# Designing an antibody Fv against a PF11823 family protein

The target is a PF11823 family protein from the Terrabacteria group, possibly a single domain of it.

Target sequence: MRYVALFYSHFGAIRFHGLCQKAGWSARMGPVPRALSSSCGTCVRYEGERPCPVPTMPEEVEGIFEEEEEGYRKVFARED

Starting Fv sequence: VH: QVHLQQSGAELMKPGASVKISCKATGYTFTGGFVEWVKQRPGHGLEWLGEILSGSATTHYNEKFKGKATFTTDTSSNTAYMQLSSLTSEDSAVYYCSRYDDEIAMIYWGQGTSVTVSS VL: DIVMTQATPSIPVTPGESVSISCRSNKSLLKSNVNRTLYWFLQRPGQSPRLLIFRFSDRLSGVPDRFSGSGSGTAFTLRISRVEAADVGIYFCLQLLEIPVTFGAGTKLELK

Modelled complex:
Amino acid sequence: MRYVALFYSHFGAIRFHGLCQKAGWSARMGPVPRALSSSCGTCVRYEGERPCPVPTMPEEVEGIFEEEEEGYRKVFARED
Amino acid sequence: QVHLQQSGAELMKPGASVKISCKATGYTFTGGFVEWVKQRPGHGLEWLGEILSGSATTHYNEKFKGKATFTTDTSSNTAYMQLSSLTSEDSAVYYCSRYDDEIAMIYWGQGTSVTVSS
Amino acid sequence: DIVMTQATPSIPVTPGESVSISCRSNKSLLKSNVNRTLYWFLQRPGQSPRLLIFRFSDRLSGVPDRFSGSGSGTAFTLRISRVEAADVGIYFCLQLLEIPVTFGAGTKLELK
């Protein structure tokens, strides 16, 4: 499945990208898509079997979306 | 034990180009970012940008776009920065830096001094 | 761009004293109660920068507990209790919230 992860900071994106690489997942950093809003302008687009490559969701992750043909479906968000 | 070894000091003429290397040892060079930092006396530290090792993915500080060009060679675990059209403003010490696990900029090279003289 | 300001360029100190080094940002570095983006470095004469404090207040392994980080969204402090001669050098703050990555101009800690 294809995902987009959003972060509170640029380093958060770098760290999550590294976790994807360690899991053997295809991952790319890039600008946040216009359809999405994030605390920083950097996202990670990746392919994986599940939304997170590690058992515990990293604190820097603001949200995760599954890519669809013409949009995004939220699959993780921080609770208020 | 992780070590970042940079190429040696460079004495350059204005208008020339120089290429600085940063080789990592004791560290698996797999898809991590390399950060480049400039230090001049009286001007502090300036981030030049970063490159993802093994790809063309780069983020440049806009102040240095066109001045600095980043490349990598994953087979030798080495990152490169080229500075073009050198002026006296380019005289500085240049550092490479890398992250590990959860900690950004934990590893630093020893610095490469570039001196541009007329 | 986020501007990091260290207003004090140098602080003279006697060994055994406690000192505080200040850093301010023009934008809040705190997101959702997570202080992930402020780092403190020491650069001794002739050496490359060395990380002391990451993620606002976390000490790197091997950094003594007499070093501590504190502050709020735009105002940050590195405190050094019982200063030793080996603590002299230039201290920089750094933000990792967004690119370009930016540094404070540094505060030199020097012996009286």

Every structure and binding outcome here is predicted, not measured.

## The heavy CDR3 loop and Arg15

Design 1 changes H:glutamate 102 to aspartate and H:isoleucine 103 to valine. (H: and L: mark the binder's heavy and light chains, each numbered sequentially; target residues have no prefix.) In the parent, the best design so far, H:Glu102 forms a salt bridge with Arg15 and H:Ile103 grazes Phe11. With these replacements, the target is predicted to be held about equally tightly. The shorter aspartate touches Arg15 without the bridge, which therefore seems dispensable.

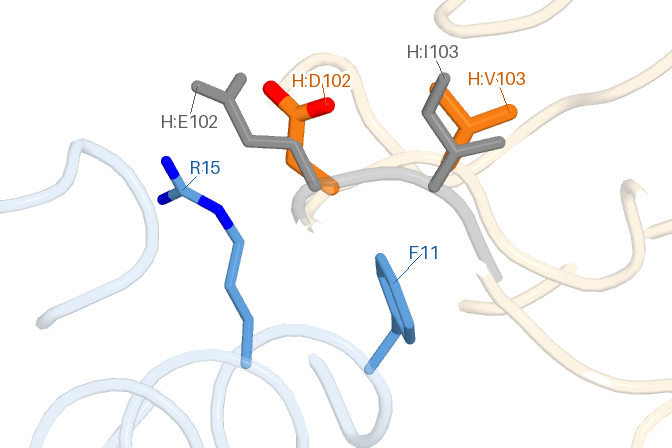
H:Glutamate 102 to aspartate and H:isoleucine 103 to valine near Phe11 and Arg15, with old side chains gray, new ones orange and target residues blue. Only one of the repeated predictions is pictured each time, with dashes for its possible hydrogen bonds; the discussion ignores those that don't recur across predictions.

Design 2 changes H:glutamate 102 to isoleucine and L:arginine 36 to threonine. The glutamate pairs with Arg15, the arginine with Glu59 and Glu60. The predicted consequence is roughly preserved binding. H:Ile102 only brushes Phe11 and L:Thr36 makes no lasting contact, suggesting that these salt bridges add little in this pose. The parent stays.

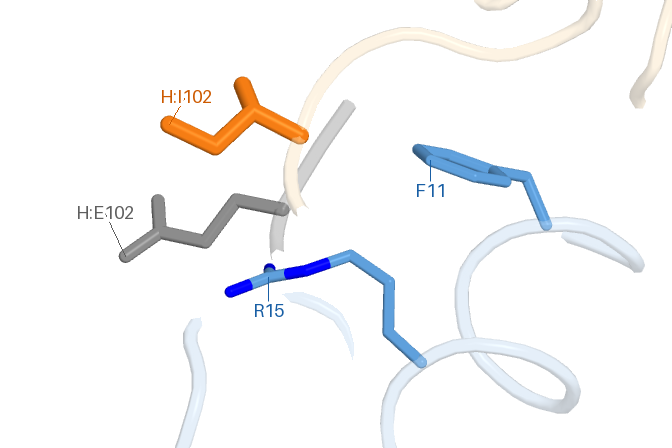
H:Glutamate 102 to isoleucine, with Phe11 and Arg15.

## The surface from Tyr8 to Arg15

Design 3 changes H:alanine 104 to aspartate, L:lysine 31 to glutamate, L:serine 32 to glycine and L:leucine 97 to methionine. H:Ala104 touches Phe11, L:Lys31 touches Tyr8 and Ser39, and L:Ser32 touches Tyr8. L:Leu97 rests on Ser9 and shares a backbone hydrogen bond with His10. Swapping these in gives a far stronger predicted binder, which becomes the parent.

The pose shifts. H:Asp104 and L:Glu31 both form salt bridges with Arg15, and H:Tyr99 gains a hydrogen bond to it. L:Glu31 also hydrogen-bonds to Ser9, although it sits near the like-charged Glu60. L:Met97 keeps the backbone bond and reaches Tyr8, which L:Gly32 hardly meets. The bridges from H:Asp101 to Lys22 and H:Glu102 to Arg15 disappear. Surrounding the positive Arg15 with acids from both chains plausibly explains the gain, but no single replacement can be credited.

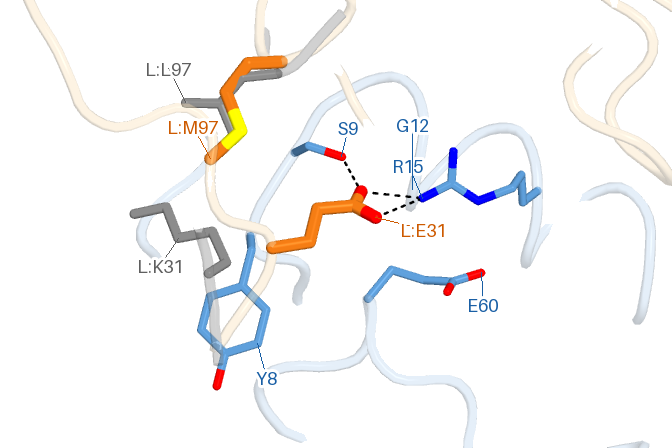
L:Lysine 31 to glutamate and L:leucine 97 to methionine near Tyr8, Ser9, Arg15 and Glu60, with the old binder overlaid on the new pose.

Design 4 changes H:glutamate 35 to phenylalanine and L:glycine 32 to glutamine. The glutamate lies against Phe11, and the glycine skims Tyr8. Built into the parent, the pair greatly loosens predicted binding. L:Gln32 settles against Tyr8, but H:Phe35 finds no stable contact and H:Glu102 loses touch with Lys22. Either site may lack room for a larger residue.

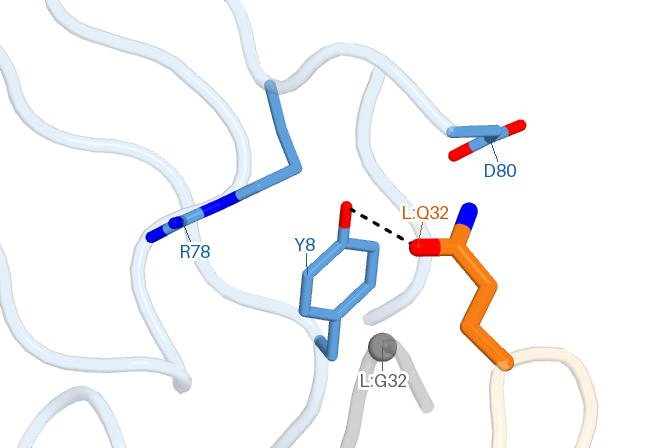
L:Glycine 32 to glutamine, with Tyr8, Arg78 and Asp80.

Design 5 changes H:phenylalanine 33 to aspartate, H:glutamate 50 to isoleucine, H:aspartate 104 to glycine and L:leucine 96 to isoleucine. In that order, the old residues cover Ile14 and Met29, hydrogen-bond to His10, pair with Arg15 and touch Phe11. Should these be adopted, the target is expected to be held far more weakly. No reliable pose emerges, though losing polar partners while putting a charge beside a hydrophobic patch is a plausible cause.

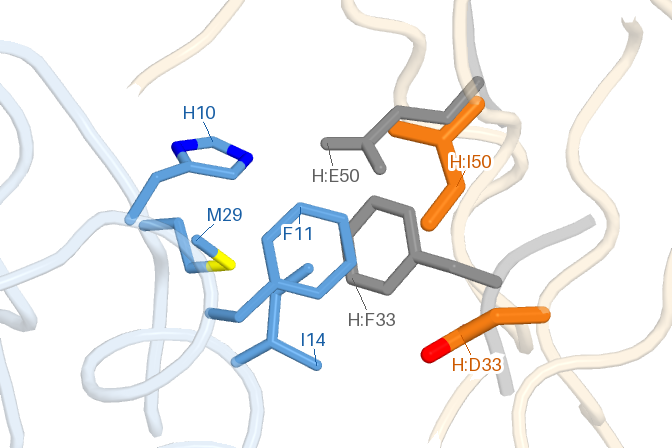
H:Glutamate 50 to isoleucine and H:phenylalanine 33 to aspartate, overlaid on the parent's pose near His10, Phe11, Ile14 and Met29.

Design 6 changes H:glutamate 50 to tyrosine and L:glycine 32 to isoleucine. The glutamate bonds to His10, and the glycine lightly meets Tyr8. The computed consequence is greatly weakened binding. The complex cannot be placed with confidence; a lost His10 bond or crowding at either site could be responsible.

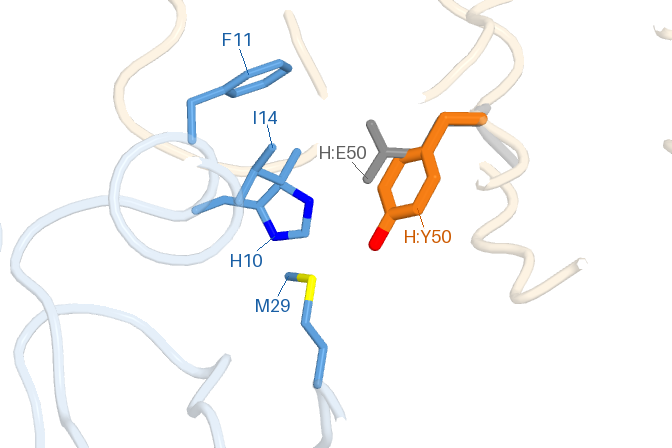
H:Glutamate 50 to tyrosine, overlaid on the parent's pose near His10, Phe11, Ile14 and Met29.

## Heavy CDR1 beside Ile14 and Gln21

Design 7 changes H:glycine 31 to leucine and H:phenylalanine 33 to asparagine. The glycine grazes Gln21, and the ring covers Ile14 and Met29. The swap leaves an about equally good predicted binder, so the parent stays. H:Asn33 scarcely reaches Ile14, but H:Leu31 leans on Gln21 and H:Leu52 now meets Met29, perhaps compensating for the ring.

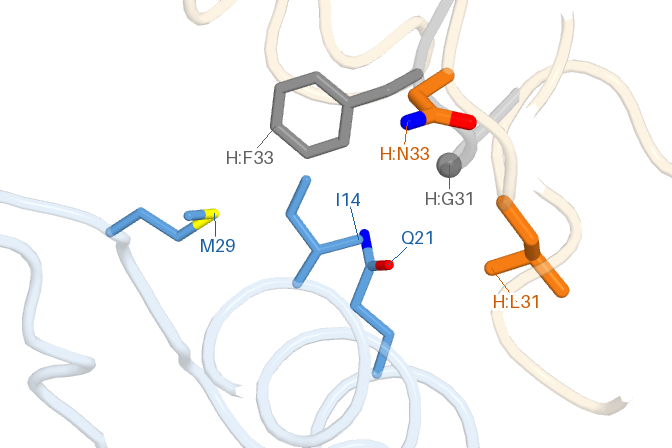
H:Phenylalanine 33 to asparagine and H:glycine 31 to leucine, with Ile14, Gln21 and Met29.

## The partners of Ser9, Phe11 and Arg15

Design 8 changes L:glutamate 31 to leucine and L:methionine 97 to threonine. Both old residues touch Tyr8 and Ser9; the glutamate bonds to Ser9 and Arg15, the methionine's backbone to His10. Engineered into the parent, the pair sharply loosens modelled binding. There is no trustworthy pose, but leucine cannot supply the glutamate's polar bonds, and threonine may be too short to cover Tyr8.

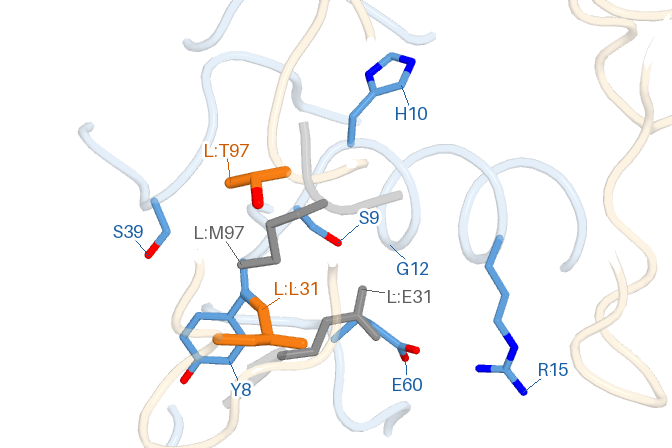
L:Glutamate 31 to leucine and L:methionine 97 to threonine, with Tyr8, Ser9, His10 and Arg15.

Design 9 changes H:tyrosine 99 to leucine and H:aspartate 101 to alanine. The tyrosine touches Phe11, Ile14 and Arg15 and hydrogen-bonds to the last, which the aspartate also touches. If both are adopted, the target is predicted to be held much more weakly. H:Ala101 meets Phe11 and Arg15, but H:Leu99 only brushes Ile14, and the bridge from L:Glu31 to Arg15 is lost. The tyrosine may help position Arg15 for its other partners.

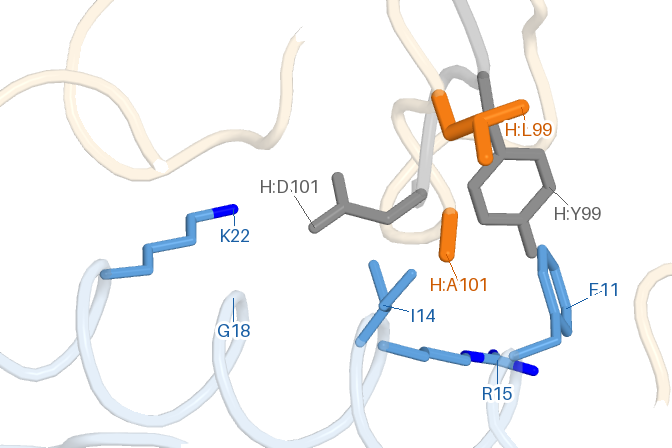
H:Aspartate 101 to alanine and H:tyrosine 99 to leucine, with Phe11, Ile14 and Arg15.

Design 10 changes H:phenylalanine 33 to tryptophan and H:aspartate 101 to alanine. The old ring rests on Ile14 and Met29, the aspartate on Arg15. The expected consequence is essentially preserved binding, and the parent stays. Both new residues keep those contacts, though H:Glu102 leaves Lys22. Tolerance of alanine here points toward the tyrosine replacement as the main problem in design 9.

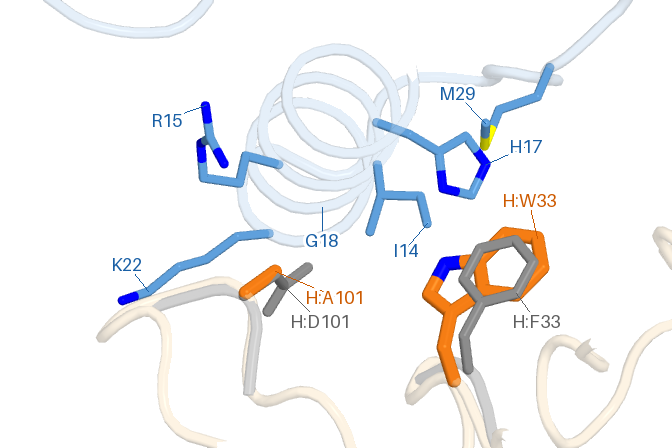
H:Phenylalanine 33 to tryptophan and H:aspartate 101 to alanine, with Ile14, Arg15 and Met29.

Design 11 changes L:glutamate 31 to tyrosine and L:methionine 97 to tryptophan. Both old residues lie along Tyr8 and Ser9, with the glutamate bridging to Arg15. Swapping in the aromatics leaves a far weaker predicted binder. No dependable pose is found; the negative charge is gone, and the rings may be too bulky.

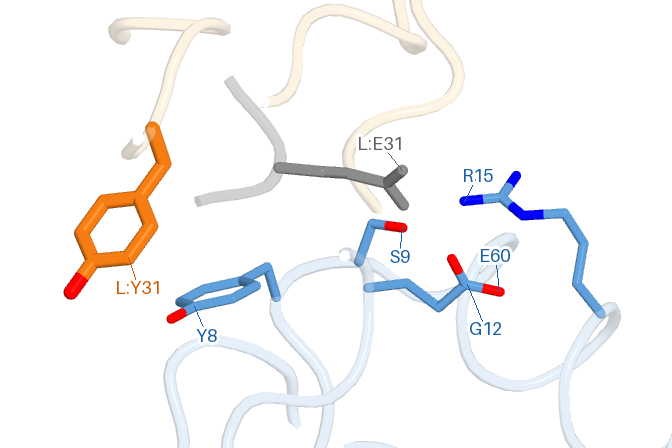
L:Glutamate 31 to tyrosine, overlaid on the parent's pose near Tyr8, Ser9, Arg15 and Glu60.

Design 12 changes H:tyrosine 99 to leucine and L:arginine 36 to asparagine. The tyrosine spans Phe11, Ile14 and Arg15, while the arginine pairs with Glu60 and lies against the like-charged Arg15. Introduced into the parent, these greatly loosen predicted binding. The pose is uncertain. The tyrosine is again suspect, although L:Arg36 may matter more than it did in the starting pose.

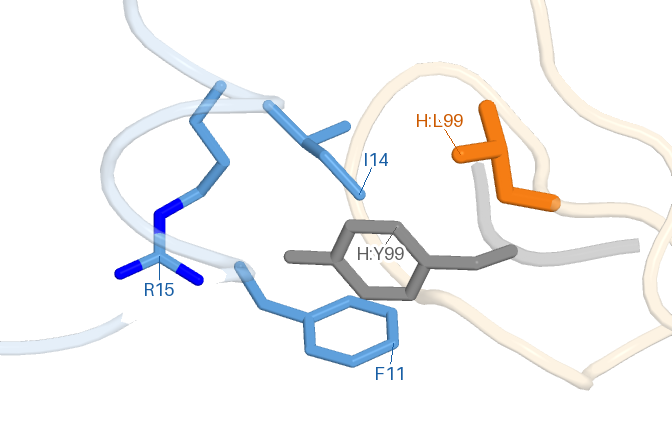
H:Tyrosine 99 to leucine, overlaid on the parent's pose near Phe11, Ile14 and Arg15.

Design 13 changes H:glycine 31 to serine, H:phenylalanine 33 to tryptophan, H:tyrosine 99 to leucine and H:aspartate 101 to alanine. The glycine skims Gln21, and the others together cover Phe11, Ile14, Arg15 and Met29. Should all be adopted, the modelled hold on the target is far weaker. H:Leu99 keeps only Phe11, and L:Glu31 again loses its Arg15 bridge, although H:Ala101 gains a backbone hydrogen bond to Arg15. Only H:Ser31, which hardly meets Gln21, and H:Leu99 separate this from design 10, strongly implicating the loss of tyrosine.

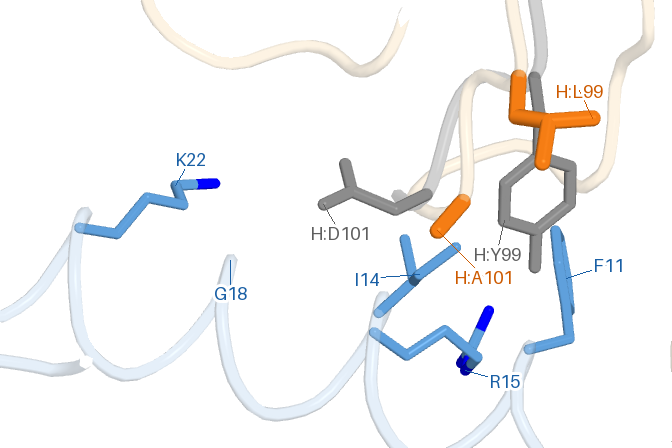
H:Aspartate 101 to alanine and H:tyrosine 99 to leucine beside Phe11, Ile14 and Arg15.

## The rim of the interface

Design 14 changes H:glycine 31 to histidine, L:glycine 32 to tryptophan, L:valine 34 to tyrosine and L:glutamate 98 to leucine. The valine rests on Glu59; the others lightly touch Gln21, Tyr8 and His10, respectively. The predicted consequence is severely weakened binding. Without a reliable pose, contacts cannot explain this, though the added bulk may obstruct the target's approach.

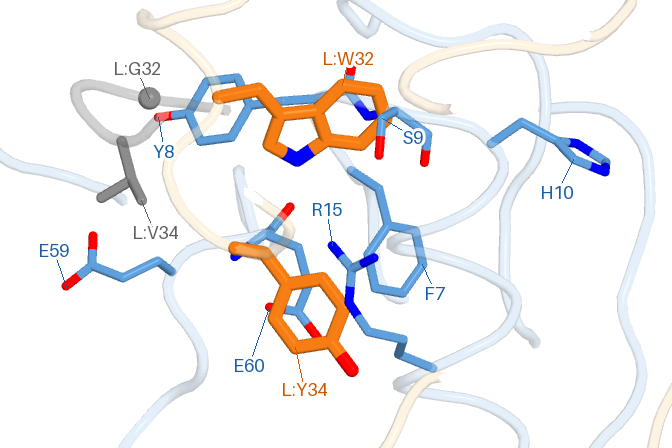
L:Glycine 32 to tryptophan and L:valine 34 to tyrosine, overlaid on the parent's pose near Tyr8, Glu59 and Glu60.

Design 15 changes H:phenylalanine 33 to tryptophan and H:serine 55 to aspartate. The phenylalanine covers Ile14 and Met29, and the serine has no persistent contact. This swap yields a stronger predicted binder, which becomes the parent. H:Trp33 covers the same patch and H:Asp55 also lacks a steady partner, so the contacts do not explain the gain. A larger ring may bury more surface, but tryptophan brings no net gain in design 10, so it cannot take sole credit.

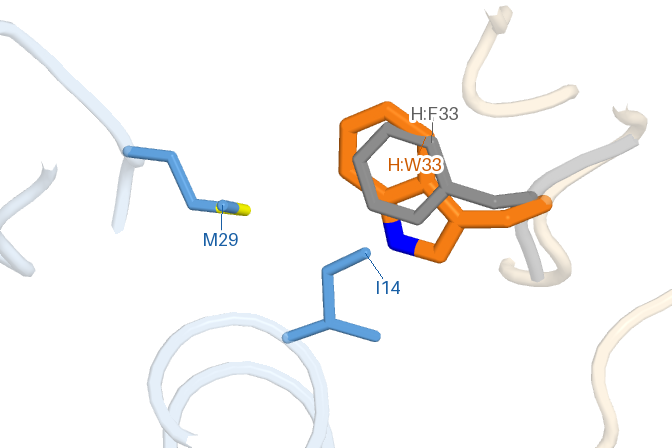
H:Phenylalanine 33 to tryptophan, with Ile14 and Met29.

## Light CDR3 and its neighbours around His10

Design 16 changes H:glutamate 50 to leucine, H:aspartate 101 to serine, L:valine 34 to alanine and L:leucine 96 to isoleucine. The old residues respectively bond to His10, touch Arg15, graze Glu59 and rest on Phe11. Built into the parent, the set greatly loosens computed binding. The pose moves: H:Leu50 meets Phe11 instead of His10, H:Ser101 leaves Arg15, and H:Trp33 slides off Met29. L:Ala34 and L:Ile96 touch Glu59 and Phe11. Losing the His10 hydrogen bond may let the binder slip, consistent with designs 5 and 6.

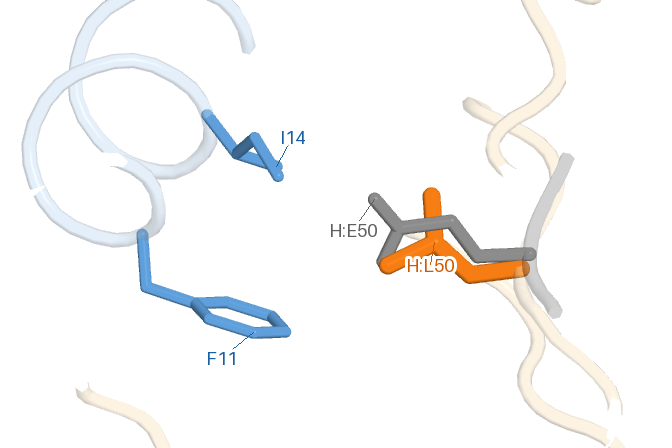
H:Glutamate 50 to leucine near Phe11 and Ile14, with the old binder overlaid on the new pose.

Design 17 changes H:aspartate 101 to alanine and L:isoleucine 99 to leucine, at contacts with Arg15 and His10 respectively. With these adopted, the target is expected to be held more weakly. Both contacts survive and the alanine adds Ile14, but the pose shifts and H:Glu102 comes away from Lys22. The contacts do not reveal which replacement is responsible.

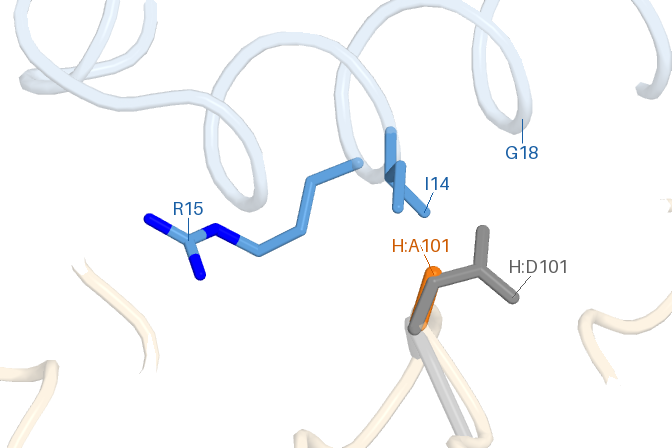
H:Aspartate 101 to alanine, with Ile14, Arg15 and Gly18.

Design 18 changes H:glycine 31 to alanine, H:aspartate 101 to isoleucine, L:glutamate 31 to histidine and L:leucine 96 to glutamate. The old residues respectively skim Gln21, touch Arg15, bond to Ser9 and Arg15, and lie against Phe11. The modelled consequence is much weaker binding. In a shifted pose, H:Ala31 still skims Gln21, H:Ile101 touches Arg15 and Gly18, and L:His31 turns to Ser39. L:Glu96 hydrogen-bonds to Ser9 and the backbone of His10 and Phe11. These bonds probably cannot repay losing an Arg15 bridge and burying a charge beside Phe11.

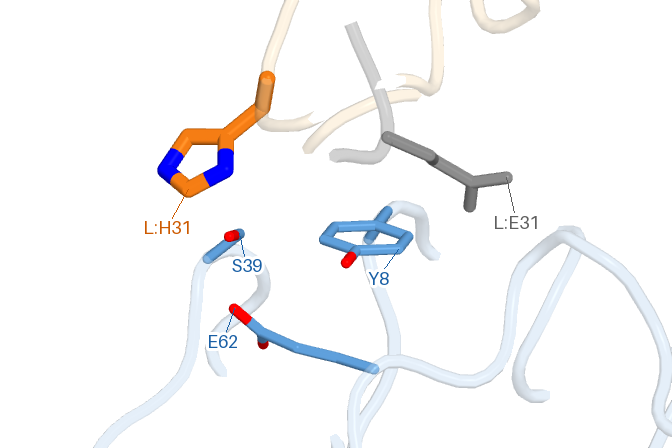
L:Glutamate 31 to histidine near Tyr8, Ser39 and Glu62, with the old binder overlaid on the new pose.

## The whole interface

The best design is design 15, with a confidently modelled interface and far stronger predicted binding than the start. It carries H:Asp104, L:Glu31, L:Gly32 and L:Met97 from design 3, plus H:Trp33 and H:Asp55.

Final sequence: VH: QVHLQQSGAELMKPGASVKISCKATGYTFTGGWVEWVKQRPGHGLEWLGEILSGDATTHYNEKFKGKATFTTDTSSNTAYMQLSSLTSEDSAVYYCSRYDDEIDMIYWGQGTSVTVSS VL: DIVMTQATPSIPVTPGESVSISCRSNKSLLEGNVNRTLYWFLQRPGQSPRLLIFRFSDRLSGVPDRFSGSGSGTAFTLRISRVEAADVGIYFCLQLMEIPVTFGAGTKLELK

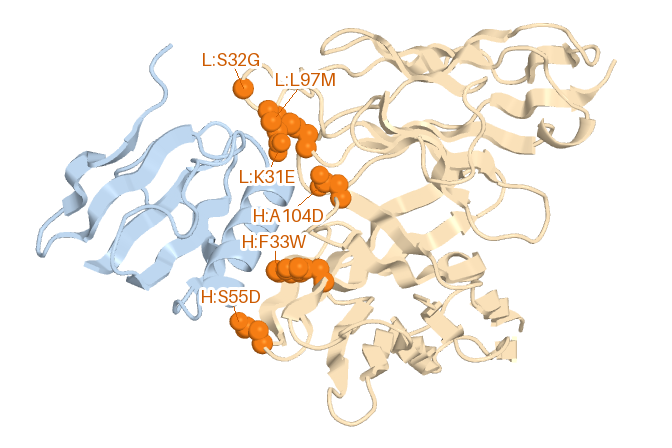
The final complex, with the target pale blue, the binder pale orange and side chains that differ from the start as orange spheres.

The predictions favor a binder organized around Arg15, with acids at H:104 and L:31 and a tyrosine at H:99 that hydrogen-bonds to it while covering Phe11 and Ile14. They also favor glutamate at H:50 for His10, and nonpolar side chains along Ser9 to Phe11, supplied by L:Leu96, L:Met97 and L:Ile99. Tryptophan at H:33 suits Ile14 and Met29 in the company of H:Asp55, although a ring there is not indispensable.

They argue against removing the polar partners of Arg15 and His10, enlarging L:Gly32, or accepting new contacts at the cost of the central ones. Because every design combines replacements, these preferences are inferences, with the tyrosine at H:99 the best supported.